# Reading a minibinder interface on dynein light chain roadblock

The starting design is a helical minibinder of 92 residues, modelled against dynein light chain roadblock from Anaeramoeba flamelloides.

Target sequence: MTNNEFEIEKQNKESYQAIEVTLKRVSTQPGFVGLVAITEKGQIIKSTFEEQEEAEKYALYLSHFIKQASNTVDALKEGDEVSFLRMRTKREEILIIPGDKYTLIVISDPNRIKERKF

Starting design: MSESDSEENKELLSLYYQLLRLLLIQAYLESGDFDEAADSYGKIRELFKSLDIAEMKEAVERIIKLEVENEDASFDDVLEILKEVKRESESS

Predicted structure:
């Protein structure tokens, strides 16, 4: 490993550490239910859900939904992209944030978030 | 810019955007105001794209330190770090 490659790996490790710290802070917020990071094909890279089956269900259905949403946006205006997608259901809120390598999916309880605003 | 520098920039930028997306989620869950959080996120992304590699490395280091050490850090704090780094680099 060259000195340049060593310095790059060290900086990447510090960046991953900051990501882990921030993820912990997010996961302790009121209203947080869970987070899943997925590839374009729907493979789970990271999950905060205790049961893998639950994370796999979100990954499976939402990866198809995200792809369809992306196709829809592009069909409406050529070259347009989804920046954020926020769905509120009867039971939860699903926030989807596409990325260059991975898509972040966050499940939250909007009633716990809103109860802090008066 | 060499191939090594270009790959270094791509990897650093990818990791920084990962961190920013988590900060967006954090800001939203803390405030309950997604539109405001998303707006601030967009401004920070544009400013970060204007940095050269040295400025990027310095900014990322300070932002990491801010997030690790300060539970009350905000997008305004991140934005101020980016402006400081840019200002310091130009005055050198």

The binder's first helix lies along a target helix and the neighbouring strands. Its L15, L19, L22 and I25 meet largely nonpolar surface, while R21 and Y28 supply hydrogen bonds. The second helix covers target F84, and the third runs beside the target helix, where binder E67 forms a salt bridge with target R25.

All structures and binding outcomes here are computed, not measured. Each mutant is compared with the reference, the best design up to that point. Target residues are marked as such; all others belong to the binder.

## K57E

What is the net effect of K57E on predicted binding? A net loss. Neither lysine nor glutamate at this third-helix position holds a contact with the target, so direct contacts do not explain it. The added negative charge may be unfavourable near the target's acidic first helix.

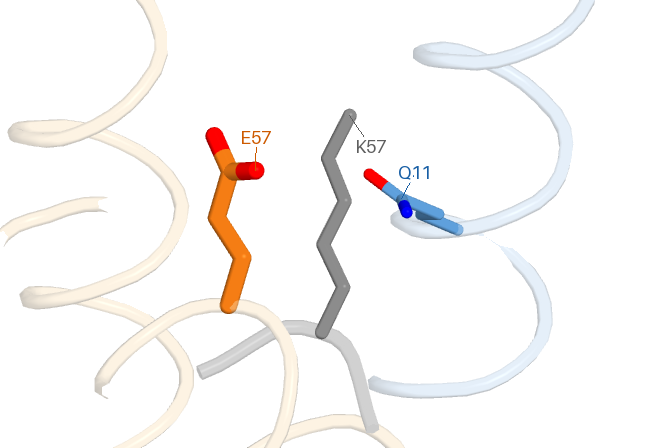
Binder K57E near target Q11, with the old side chain gray, the new one orange and target residues blue. Each close-up shows one of several predicted models, with close polar atoms joined by dashes; the text counts only contacts that most of the models share.

## K57L

How does K57L compare with the reference? It is predicted to bind better, and it becomes the new reference. Leucine grazes target Q11, which lysine did not, and binder L15 gains contact with target I19. Such a light touch offers only a partial explanation.

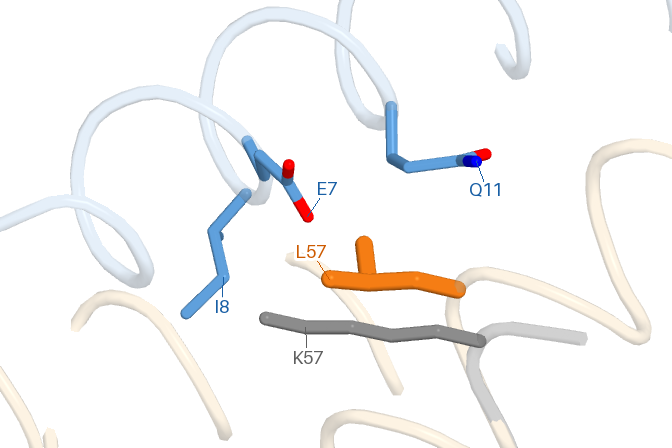
K57L with target E7, I8 and Q11.

## Q18F

In the model, does Q18F tighten or loosen the complex? Neither, so it is not kept. Glutamine in the first helix only brushes target I19 and Y102, whereas phenylalanine nestles against target I19, A37 and L104. The ring suits this nonpolar patch, but extra contact brings no clear gain here.

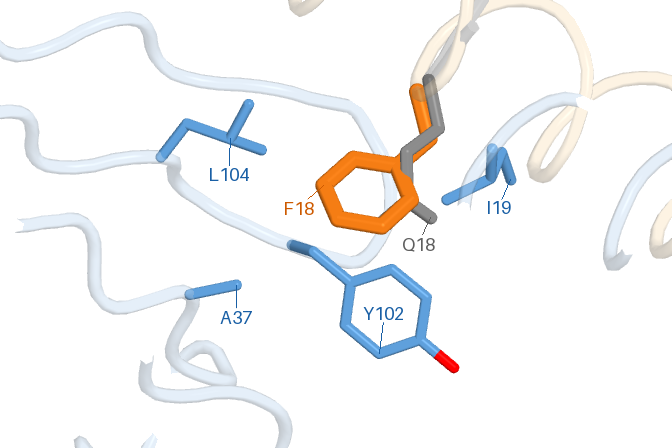
Q18F with target I19, A37, Y102 and L104.

## Y28F, L57K and E67L

Could Y28F, L57K and E67L together weaken the interaction? Yes, the predicted weakening is large. Phenylalanine lies broadly across the target strands but lacks the hydroxyl that bonded to target E93. L67 trades a salt bridge with target R25 and a hydrogen bond to target T22 for a backbone bond to that arginine, and K57 loses touch with the target. The blame cannot be assigned to any one mutation.

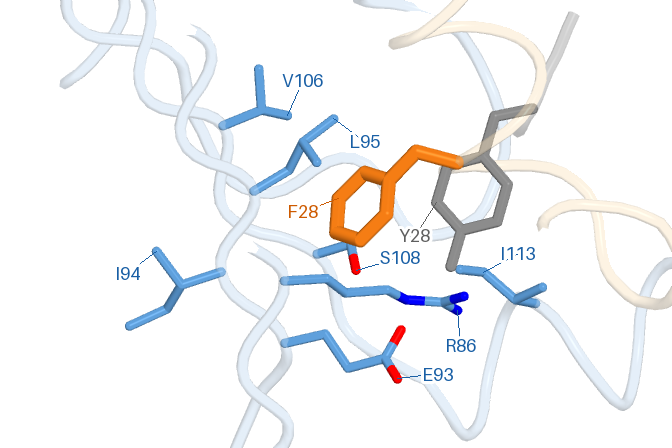
Y28F with target R86, E93, I94, L95, V106, S108 and I113.

## Y41F

How does predicted affinity change with Y41F? It falls. Tyrosine in the second helix rests against target F84, but phenylalanine does not maintain that contact. The hydroxyl may help position the ring, although it makes no evident hydrogen bond to the target.

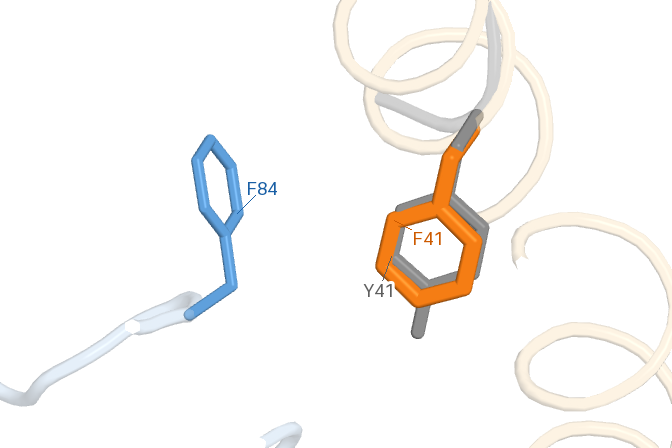
Y41F beside target F84.

## N9E and L57K

Do N9E and L57K affect how the binder holds the target? They seem to: modelled binding weakens greatly. Position 9, early in the first helix, loses its faint contact with target I8, while K57 still skims target Q11. Farther away, binder L24 and Y41 both leave target F84, which suggests a shift in how the binder sits.

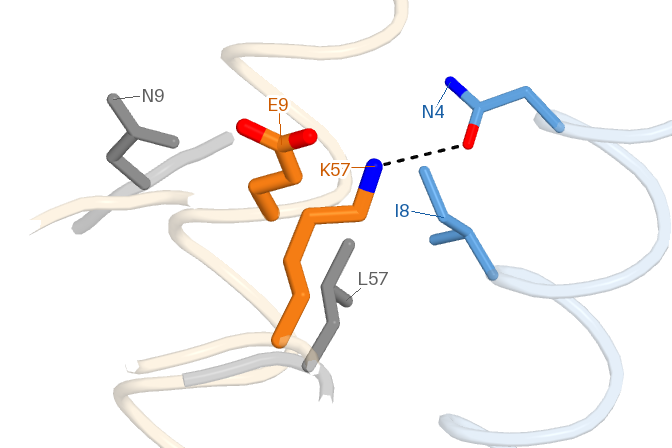
L57K and N9E, with the old binder laid onto the new pose and target N4 and I8 drawn.

## L29I and E71L

What is the net effect of L29I with E71L? A large predicted loss, and the model cannot place the binder reliably. In the reference, L29 sits against target Q29, F32 and I113, and the loop residue E71 has a backbone hydrogen bond to target R25. Isoleucine branches closer to the backbone and may fit poorly, but either mutation could be responsible.

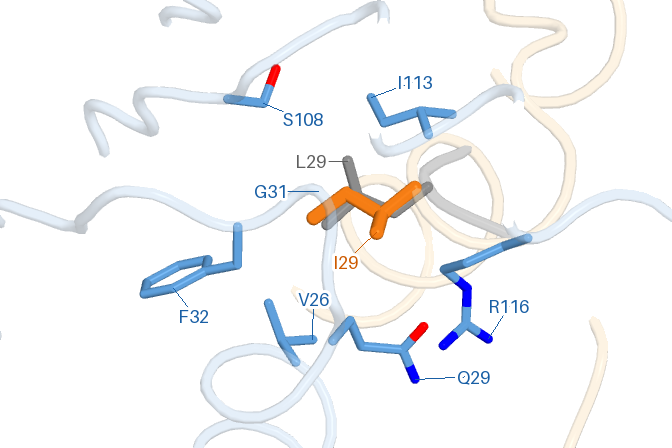
L29I with target V26, Q29, G31, F32, S108, I113 and R116.

## V68E

How does V68E compare with the reference? It is expected to bind far worse. Neither residue at this third-helix position keeps a contact with the target in this comparison, but binder E67 loses its hydrogen bond to target T22, and E71 its bond to target R25. A charge so near the target helix may unsettle these neighbours.

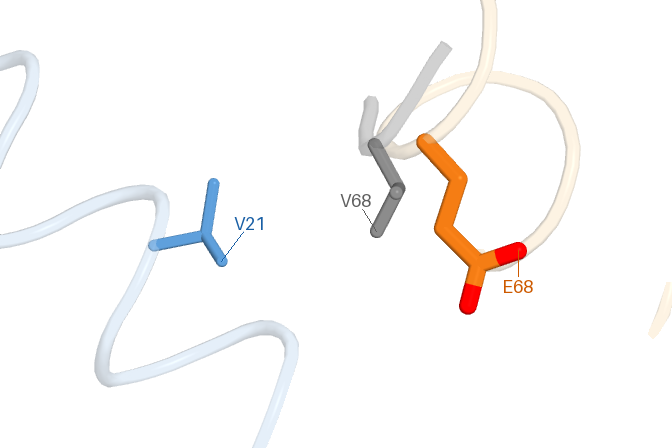
V68E near target V21.

## S4N, S31D and L57M

Do S4N, S31D and L57M tighten or loosen the modelled complex? They loosen it greatly. Methionine reaches target E7 and I8 and adds a backbone hydrogen bond to target Q11. At the ends of the first helix, N4 loses a glancing contact with target E5, and D31 brushes target K114 instead of K117. Binder L24 and Y41 again leave target F84, which may outweigh the local gains.

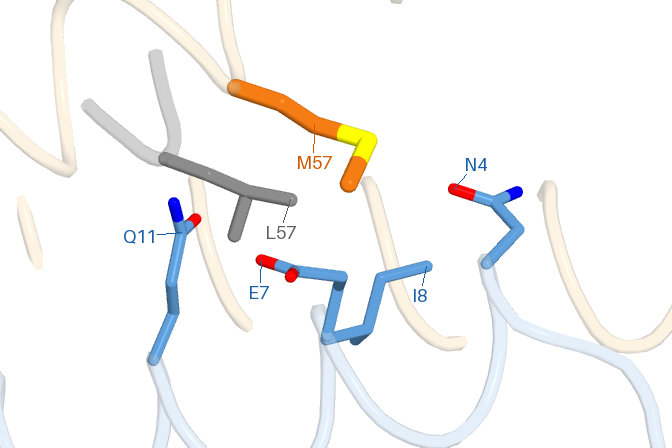
L57M with target N4, E7, I8 and Q11.

## L29K

Could L29K weaken the interaction? Yes, it is predicted to weaken it severely, and no dependable binding arrangement emerges. This time position 29 changes alone. Leucine lies against the nonpolar target F32 and I113, where a charged lysine would plausibly be costly to bury.

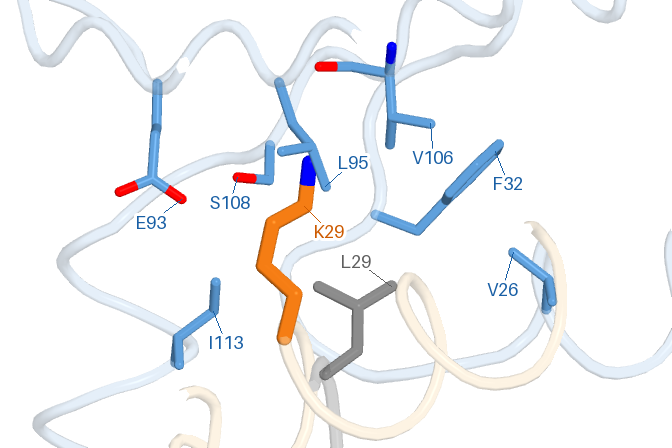
L29K laid onto the earlier design's pose, with target V26, F32, E93, L95, V106, S108 and I113.

## N9Y, L29Y and I53D

What happens to predicted affinity with N9Y, L29Y and I53D? It drops. Y9 leans on target I8, and Y29 keeps leucine's partners while adding target V26 and a hydrogen bond to target S108. Position 53, in the third helix, stays clear of the target. Room can evidently be made for a ring at 29, but the mutant also loses the contacts from binder L24 and Y41 to target F84.

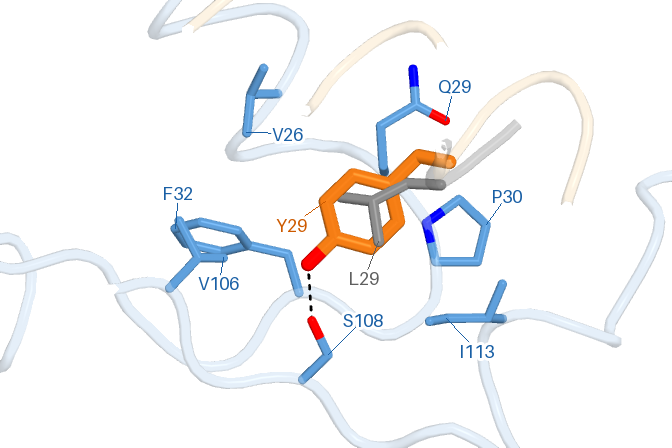
L29Y with target V26, Q29, P30, F32, V106, S108 and I113.

## L19I, I53Y and E67D

Do L19I, I53Y and E67D affect binding? Apparently so: it is predicted to be much weaker. Isoleucine retains target I19 but misses leucine's other partners, target A18 and T22. The shorter D67 preserves the salt bridge with target R25 but not the hydrogen bond to target T22, and Y53 makes no lasting contact. Binder L23 also leaves target T22, so poorer coverage of the target helix is a possible cause.

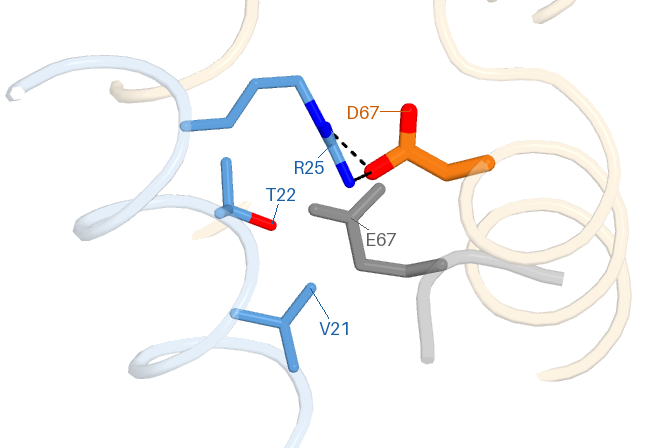
E67D with target V21, T22 and R25.

## L57K and E67V

What is the net effect of L57K with E67V? A large predicted gain, making this the new reference. Valine gives up the salt bridge and the bond to target T22, but settles against target A18 and forms a backbone hydrogen bond to target R25. K57 grazes target Q11 much as leucine did.

Restoring K57 leaves E67V as the only difference from the starting design, so valine probably deserves the credit. Its compact nonpolar shape seems to suit this face of the target helix. The longer leucine, tried alongside Y28F, did not show the contact with target A18.

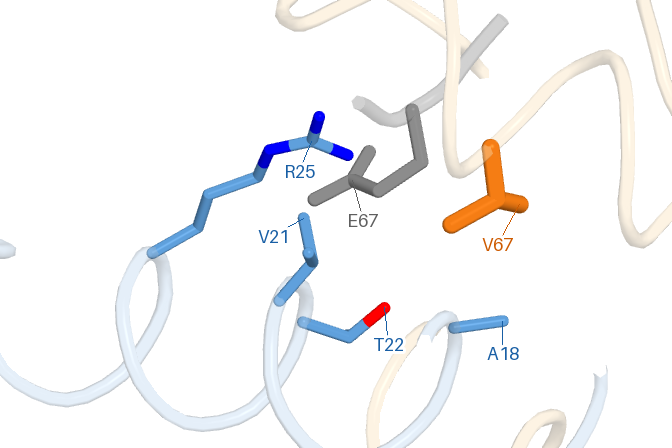
E67V with target A18, V21, T22 and R25.

## Q18F, V60I and I64V

How does the combination of Q18F, V60I and I64V compare with the reference? It is predicted to bind better, and all three are carried forward. F18 exchanges a hydrogen bond to target Y102 for wider nonpolar contact, adding target A37 and L104. In the third helix, I60 newly brushes target Q11 and S15, while V64 adds target A18 to its partners, target E14 and S15. Q18F alone was neutral earlier, so the gain may come from the other mutations or from the combined fit.

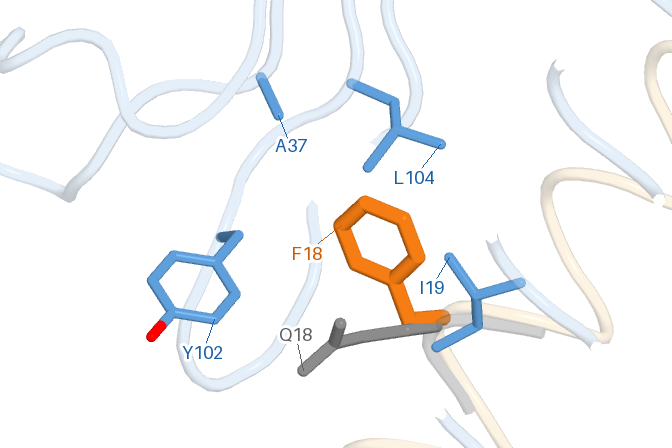
Q18F with target I19, A37, Y102 and L104.

## S14A

Does S14A tighten or loosen the modelled complex? Neither appreciably, and the reference stays. Alanine in the first helix makes firmer contact with target K101 than serine does, and the hydroxyl appears dispensable.

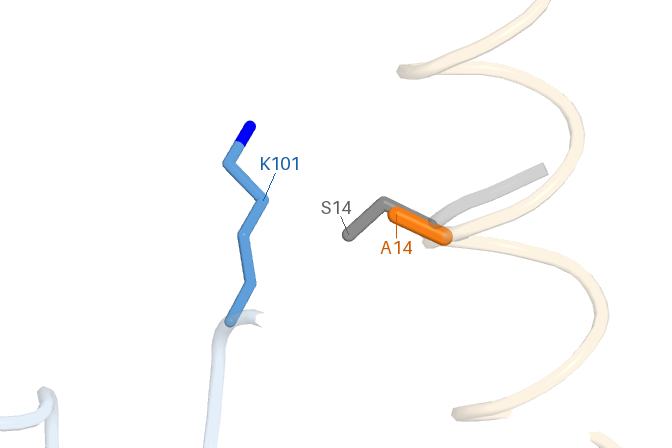
S14A beside target K101.

## E8D

Could E8D weaken the interaction? Unlikely; predicted binding stays similar, and the reference is unchanged. Both acids lie against target I8, so this position early in the first helix seems to tolerate a shorter side chain.

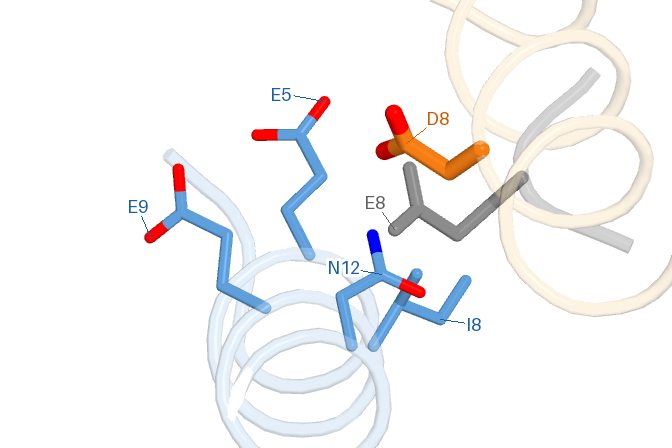
E8D with target E5, I8, E9 and N12.

## S31T, A37V and V68L

How does predicted affinity respond to S31T, A37V and V68L? It holds steady, and none is kept. T31 skims target K114, E115 and R116, while position 37 in the second helix remains out of contact. L68 meets target Q17 and A18 just as valine now does, suggesting that extra nonpolar bulk is easier to accept here than glutamate's charge was.

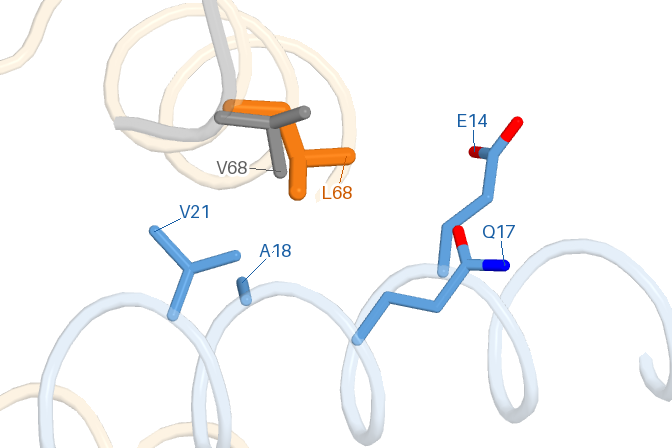
V68L with target E14, Q17, A18 and V21.

## R21Y, I25W and I60N

Do R21Y, I25W and I60N affect binding? They seem to: predicted binding deteriorates sharply. Arginine donates hydrogen bonds to the backbone of target I97, P98 and Y102, and tyrosine retains only the one to target P98. W25 reaches target F32 and L35 but leaves target I97, while N60 bonds to target S15. Binder L24 and Y41 also lose target F84. Lost backbone bonds and excess bulk are both plausible causes.

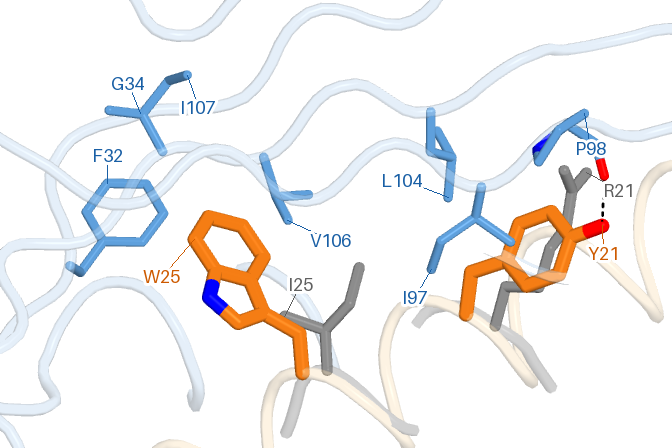
R21Y and I25W with target F32, G34, I97, P98, L104, V106 and I107.

## L15R, V64I and E71F

What is the net effect of L15R, V64I and E71F? A large predicted loss, with the binder docking differently. L15 lies against target N12, S15, Y16 and I19, whereas arginine ends up bonded to the distant target Q29. I64 keeps only target A18, and F71 merely grazes target R25. A charge in leucine's snug site may drive the rearrangement, though it is not tested alone.

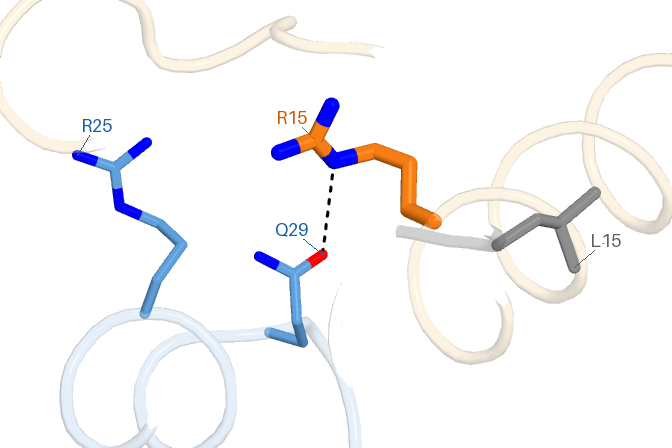
L15R, with the old binder laid onto the new pose and target R25 and Q29 drawn.

## The final design

The best design overall carries Q18F, V60I, I64V and E67V, with position 57 back at lysine. It is predicted to bind far better than the start, and its interface is modelled with confidence.

Final sequence: MSESDSEENKELLSLYYFLLRLLLIQAYLESGDFDEAADSYGKIRELFKSLDIAEMKEAIERIVKLVVENEDASFDDVLEILKEVKRESESS

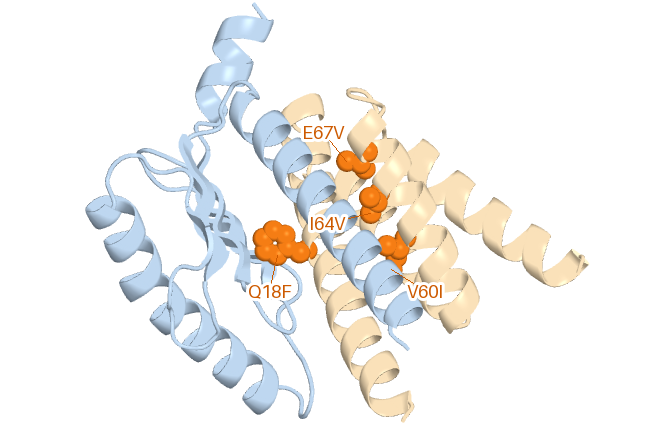
The final complex, with the target pale blue, the binder pale orange and side chains that differ from the start as orange spheres.

## What this target wants

The predictions favor a nonpolar face on the binder's first helix, with L15, F18, L19, L22, I25 and L29 covering the target helix and strands. They also favor keeping R21, which bonds to the target backbone, and Y28, which bonds to target R86 and E93, although neither is changed alone.

Binder L24, F34, A38 and Y41 cover target F84, and every mutant that loses contact there is predicted to bind worse. On the third helix, compact nonpolar residues at 64, 67 and 68 suit the surface around target A18, with valine at 67 preferred to the original salt-bridging glutamate.

Positions 8 and 14 accept conservative changes. The predictions argue against lysine at 29, glutamate at 57 or 68, phenylalanine at 41 and, less certainly, arginine at 15 or bulky rings at 21 and 25.